Target, a bacterial glutamine-scyllo-inositol transaminase (possibly one domain of it): MATIQKFEDLICWQKARELANFIFDLTDKPSFKDRGLKNQIRRAAVSPMSNIAEGFDRATRGEFVDALFIAKGEVGEVRSQLYLAYDRKYIDISTFRDGLNL

Starting binder, a 92-residue miniprotein: MSYLERKAEEYLERIKKAKNFEESIAVFKEFKSFFIEEWRKTSDPEYKEEVFAVARQYVSNILVVMDDNGPMSEEEQKELHRDMREALNSLQ

The site is mostly helical. Target Phe56, Phe64, Val65, Leu68 and Phe69 offer a hydrophobic surface, accompanied by charged Arg61, Asp66 and Lys72 and by residues near the target's N-terminus. The binder meets it mainly with helices 3 and 4.

All structures and effects on binding here come from computation, not experiment. Substitutions are made in the best binder so far, called the working design.

## Trial 1

What does p.Val64Leu/p.Arg85Lys do to the strength of the complex?

Prediction: Strengthens it. On helix 3, the longer Leu64 reaches target Ile11 as well as Cys12 and Lys15. On helix 4, Lys85 preserves the salt bridge to target Asp66. Binder Glu49 also gains a bridge to target Arg61. Fuller packing may help, though neither substitution is tested alone. Both carry forward.

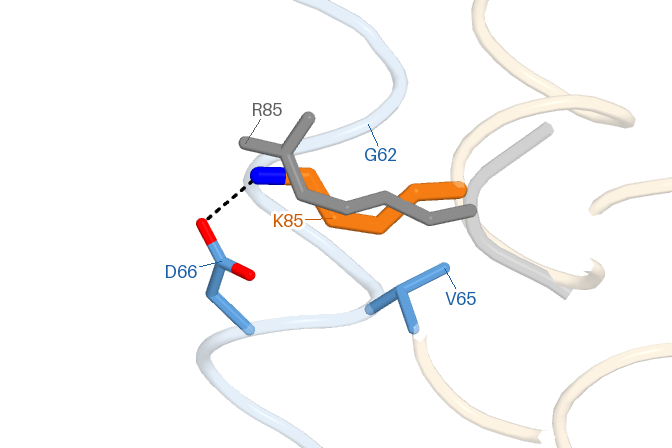
Binder p.Arg85Lys, old side chain gray and new orange, with target Gly62, Val65 and Asp66 in blue. Each close-up shows one of several predicted models, with close polar atoms joined by dashes; the text counts only contacts that most of the models share.

## Trial 2

Would p.Phe52Asp/p.Asn89His make the binder better?

Prediction: Probably not; it looks far worse. Binder Phe52 rested against target Arg61, and binder Asn89 hydrogen-bonded to the target's Gly62 backbone. The variant cannot be placed reliably, so its contacts offer no explanation.

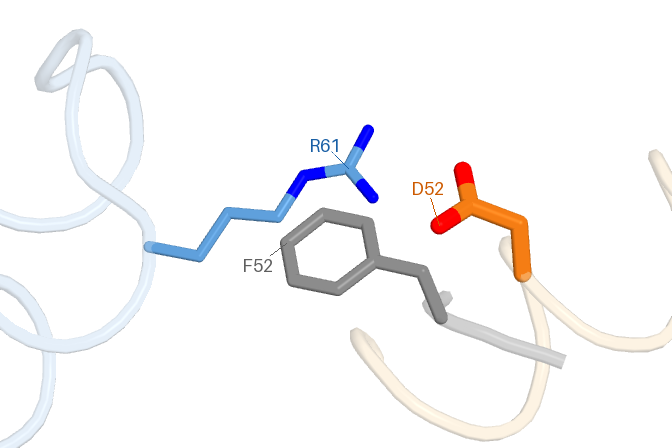
Binder p.Phe52Asp, overlaid on the earlier pose, with target Arg61.

## Trial 3

Would the p.Glu50Arg/p.Gln92Asp variant bind more weakly than the working design, or more strongly?

Prediction: More weakly, most likely. Binder position 50 trades packing against target Ala2 for a glancing contact with Thr3. Terminal Asp92 forms a salt bridge with target Arg61 but loses glutamine's bond to the target's Ala59 backbone. Binder Glu49 and Leu91 lose their bonds to that arginine, suggesting that the new bridge displaces useful interactions.

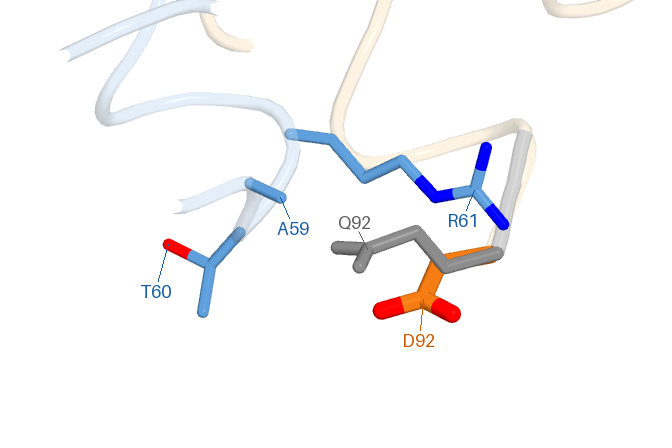
Binder p.Gln92Asp with target Ala59, Thr60 and Arg61.

## Trial 4

Does the p.Asp67Glu/p.Leu91Val variant show enhanced affinity over the working design?

Prediction: No, greatly diminished. Binder Asp67 paired with target Lys72, while the backbone of binder Leu91 bonded to target Arg61. Both substitutions are chemically conservative, yet no dependable pose emerges, and the cause remains unclear.

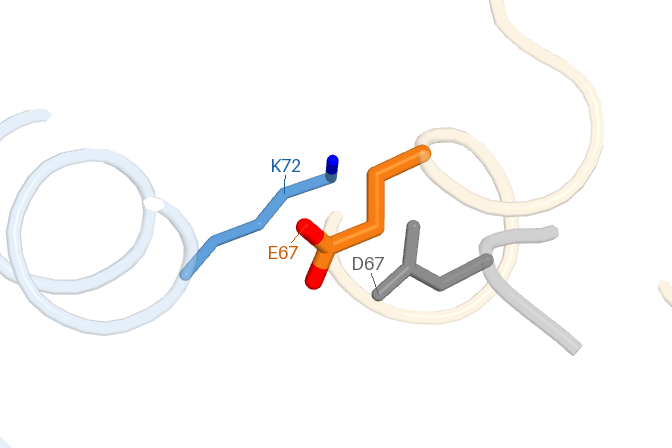
Binder p.Asp67Glu, overlaid on the earlier pose, with target Lys72.

## Trial 5

What does p.Gln57Thr/p.Gln92Trp do to the strength of the complex?

Prediction: Weakens it. Binder Thr57 touches target Ile4, giving up a hydrogen bond to Gln5 and packing against Leu10. Binder Trp92 loses the bond to target Ala59 and only grazes Arg61, which again loses its bonds to binder Glu49 and Leu91. Glutamine's long, polar side chain may suit both positions better.

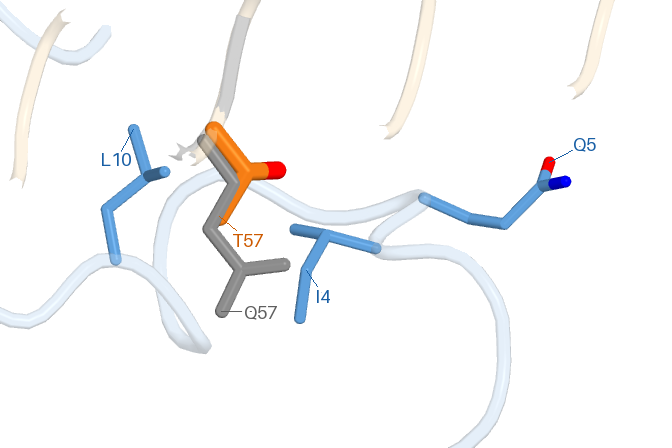
Binder p.Gln57Thr with target Ile4, Gln5 and Leu10.

## Trial 6

Would p.Phe52Tyr/p.Leu91Met make the binder better?

Prediction: Probably, yes. Binder Tyr52 keeps an aromatic ring against target Arg61, and Met91, in the binder's tail, keeps the backbone bond to it. Elsewhere, binder Arg56 gains a hydrogen bond to target Gln5, so the benefit may be indirect. Both substitutions join the working design.

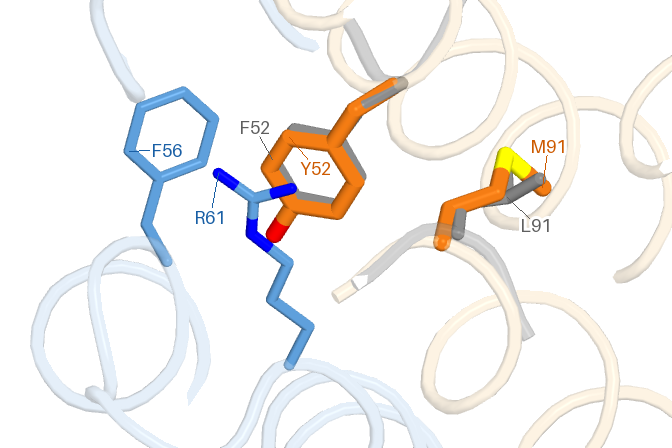
Binder p.Phe52Tyr/p.Leu91Met with target Phe56 and Arg61.

## Trial 7

Would the p.Asn89Tyr variant bind more weakly than the working design, or more strongly?

Prediction: More weakly, most likely. On helix 4, Tyr89 lies against target Gly62 without asparagine's hydrogen bond, and binder Gln92 loses its bonds to the target backbone at Ala59 and Arg61. A small amide seems to fit here better than a bulky ring.

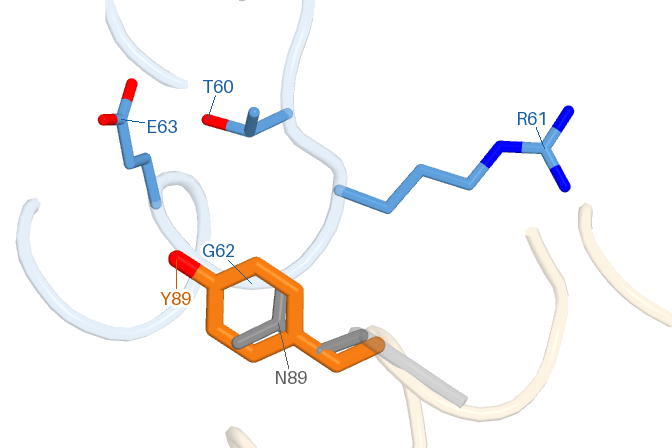
Binder p.Asn89Tyr with target Thr60, Arg61, Gly62 and Glu63.

## Trial 8

Does the p.Leu80Ile/p.Gln92Lys variant show enhanced affinity over the working design?

Prediction: No, diminished. Binder Ile80, branched closer to its backbone, scarcely reaches target Phe69, where leucine packed. Binder Lys92 loses glutamine's bonds to the target backbone and may be repelled by target Arg61. Either change could be responsible.

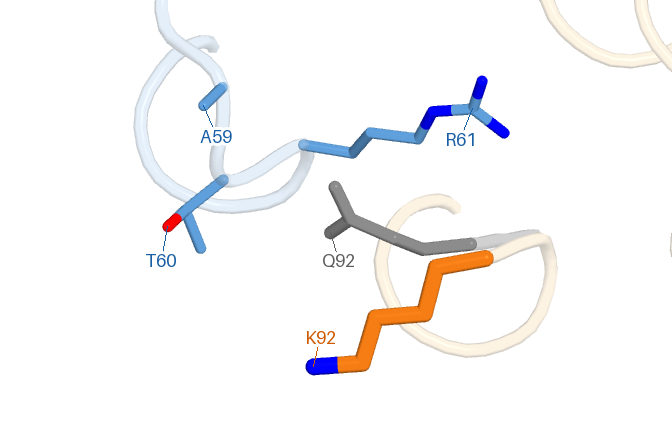
Binder p.Gln92Lys with target Ala59, Thr60 and Arg61.

## Trial 9

What does p.Arg56Pro/p.Asn61Asp do to the strength of the complex?

Prediction: Weakens it greatly. Binder Pro56 still touches target Phe64 but cannot donate arginine's hydrogen bonds to target Gln5 and the Phe56 backbone. Proline may also distort helix 3, where Glu49 and Ala53 lose contacts. Binder position 61 only brushes target Ile11, before and after.

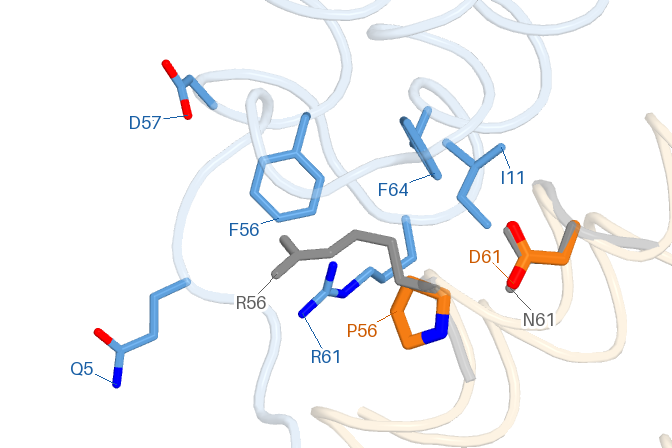
Binder p.Arg56Pro/p.Asn61Asp with target Gln5, Ile11, Phe56, Arg61 and Phe64.

## Trial 10

Would p.Leu63Lys make the binder better?

Prediction: Probably, yes. On helix 3, Lys63 keeps leucine's contact with target Phe69, presumably through its hydrocarbon stem, but loses target Leu68. Binder Asp67 also loses its salt bridge to target Lys72. These losses do not explain the improvement. Lys63 carries forward.

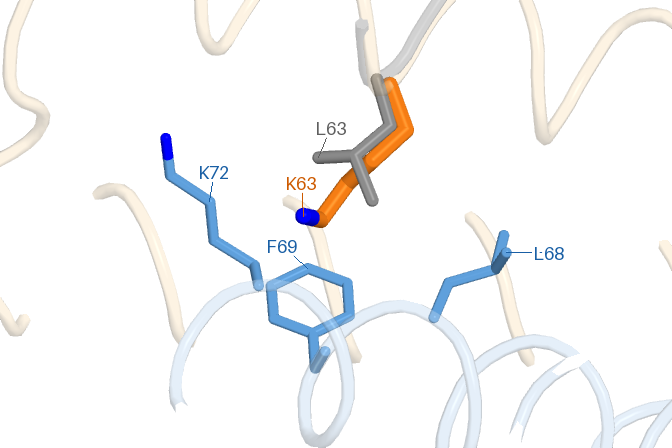
Binder p.Leu63Lys with target Leu68, Phe69 and Lys72.

## Trial 11

Would the p.Arg56His/p.His81Tyr variant bind more weakly than the working design, or more strongly?

Prediction: Much more weakly, most likely. Binder His56 retains packing against target Phe56 and Phe64 but loses arginine's hydrogen bonds and its salt bridge to target Asp57. Binder Tyr81 preserves histidine's contacts with target Asp66 and Phe69 and adds Val65. Position 56 is thus the likelier cause, though it is not isolated.

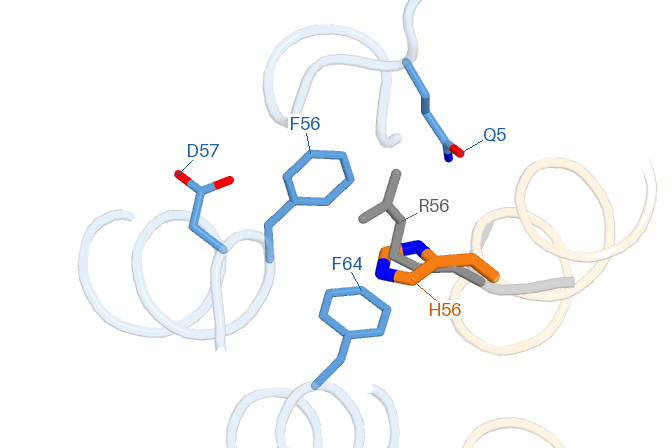
Binder p.Arg56His with target Gln5, Phe56, Asp57 and Phe64.

## Trial 12

Does the p.Glu49Ile/p.Glu50His variant show enhanced affinity over the working design?

Prediction: No, sharply diminished. Binder Glu49 formed a salt bridge with target Arg61, while binder Glu50 skimmed target Thr3. Neither replacement holds a steady contact, and the binder shifts, perhaps because the charge pair helped position helix 3.

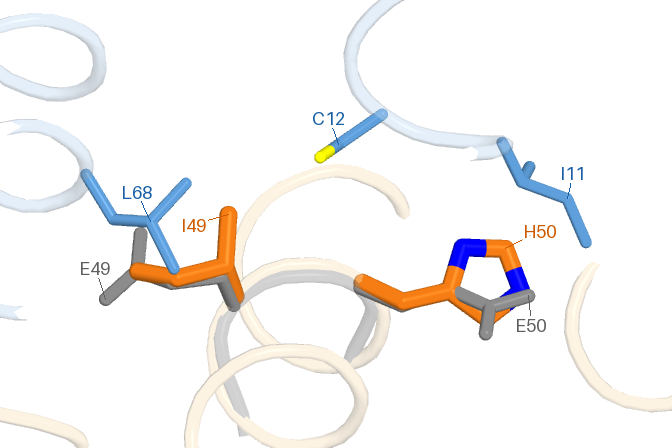
Binder p.Glu49Ile/p.Glu50His, the old binder overlaid on the new pose, with target Ile11, Cys12 and Leu68.

## Trial 13

What does p.Tyr52Phe/p.Arg56Tyr do to the strength of the complex?

Prediction: Weakens it greatly. The restored binder Phe52 still meets target Arg61. Binder Tyr56 lies against target Phe56 and Phe64 but makes none of arginine's polar bonds, and binder Glu49, Ala53 and Gln57 lose bonds too. As with histidine, packing alone appears insufficient at binder position 56.

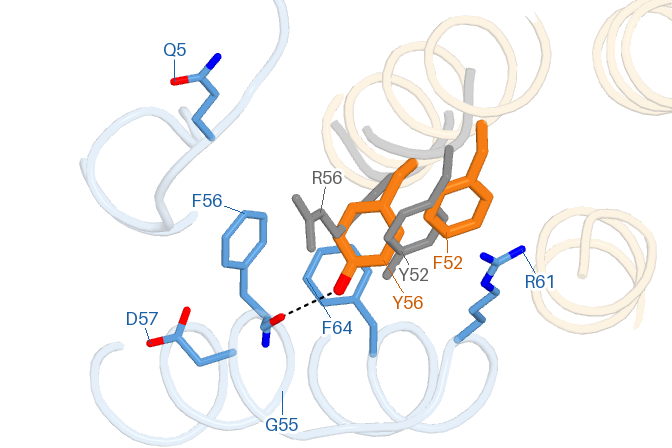
Binder p.Tyr52Phe/p.Arg56Tyr with target Gln5, Phe56, Asp57, Arg61 and Phe64.

## Trial 14

Would p.Met84Arg make the binder better?

Prediction: Probably not; it looks far worse. Met84, on helix 4, sat against target Val65. The variant has no trustworthy pose, but pressing a charge onto this hydrophobic surface is plausibly costly.

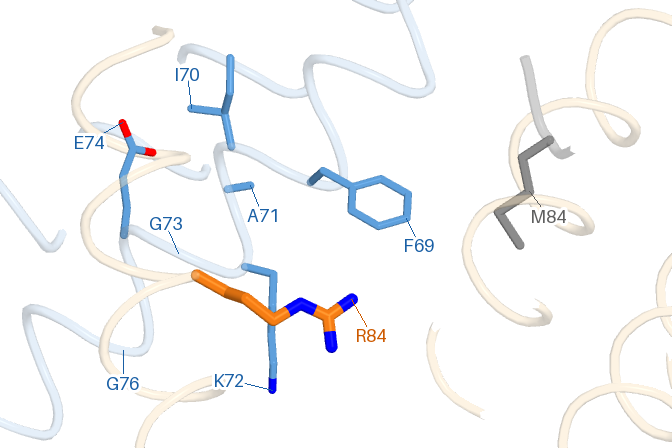
Binder p.Met84Arg, overlaid on the earlier pose, with target Phe69, Ile70, Lys72 and Gly73.

## Trial 15

Would the p.Asp67Ile/p.Asn89Lys variant bind more weakly than the working design, or more strongly?

Prediction: Much more weakly, most likely. The binder gives up an acid beside target Lys72 and the amide that bonded to target Gly62. Either loss could matter, but the modelled pose is too uncertain to reveal new contacts.

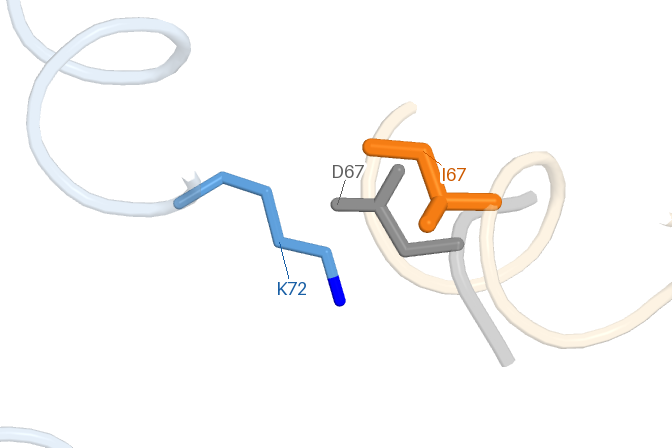
Binder p.Asp67Ile, overlaid on the earlier pose, with target Lys72.

## Trial 16

Does the p.Ala53Arg variant show enhanced affinity over the working design?

Prediction: No, comparable. Binder Arg53 keeps the backbone bond to target Gln5, adding packing there and a bond to the target's Thr3 backbone. The cost of ordering a flexible side chain may offset these gains. The working design keeps Ala53.

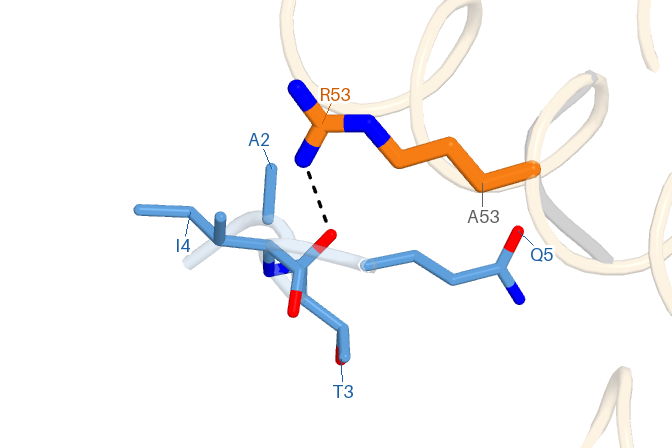
Binder p.Ala53Arg with target Ala2, Thr3, Ile4 and Gln5.

## Trial 17

What does p.Leu64Asp/p.Lys85His do to the strength of the complex?

Prediction: Weakens it. The binder's short, charged Asp64 hardly reaches target Ile11, Cys12 and Lys15, where leucine nestled. Binder His85 bonds to the target's Gly62 backbone but forfeits the salt bridge to target Asp66. Both losses may contribute.

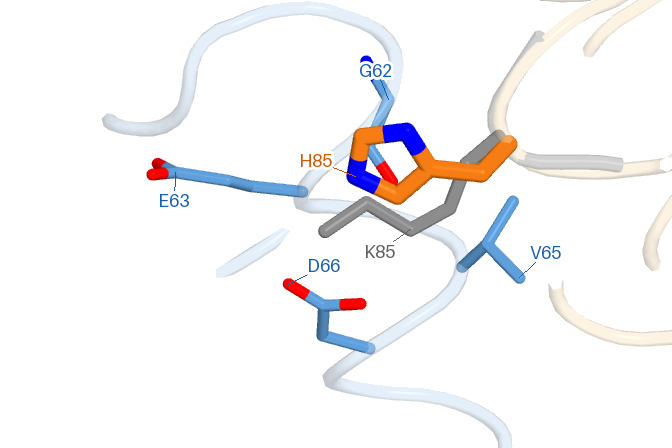
Binder p.Lys85His with target Gly62, Val65 and Asp66.

## The resulting design

The overall best carries p.Phe52Tyr/p.Leu63Lys/p.Val64Leu/p.Arg85Lys/p.Leu91Met. Its interface is confidently modelled, and it is predicted to bind far better than the starting binder.

Its sequence: MSYLERKAEEYLERIKKAKNFEESIAVFKEFKSFFIEEWRKTSDPEYKEEVYAVARQYVSNIKLVMDDNGPMSEEEQKELHRDMKEALNSMQ

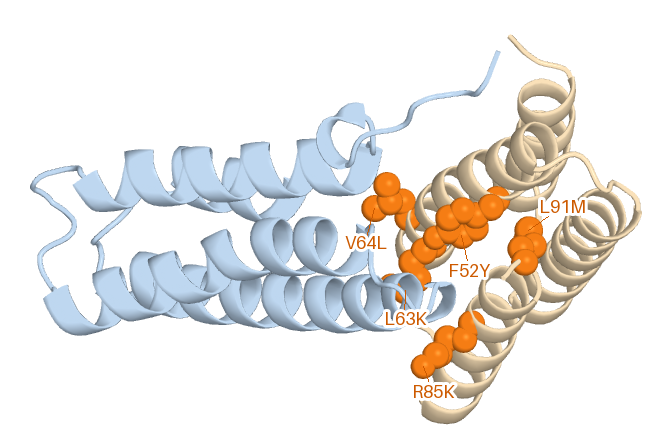
The whole final complex, target pale blue and binder pale orange, with side chains that differ from the start as orange spheres.

The predictions favor hydrophobic packing supported by polar bonds. Binder Leu80, Met84 and Leu88 cover target Phe69, Val65 and Phe64, while binder Leu64 reaches target Ile11 and Cys12. Binder Arg56 combines packing with bonds to target Gln5, Phe56 and Asp57. Around target Arg61, the favored binder has an acid at 49, an aromatic ring at 52, a backbone bond from 91, and amides at 89 and 92 that engage the target backbone. It also keeps a positive charge at 85 for target Asp66, aspartate at 67 beside target Lys72, and lysine at 63, whose advantage is unexplained.

Single substitutions argue against arginine at binder position 84 and tyrosine at 89. Paired ones argue, less decisively, against replacing binder Glu49, Arg56 or Gln92, or putting an acid at 52 or 64.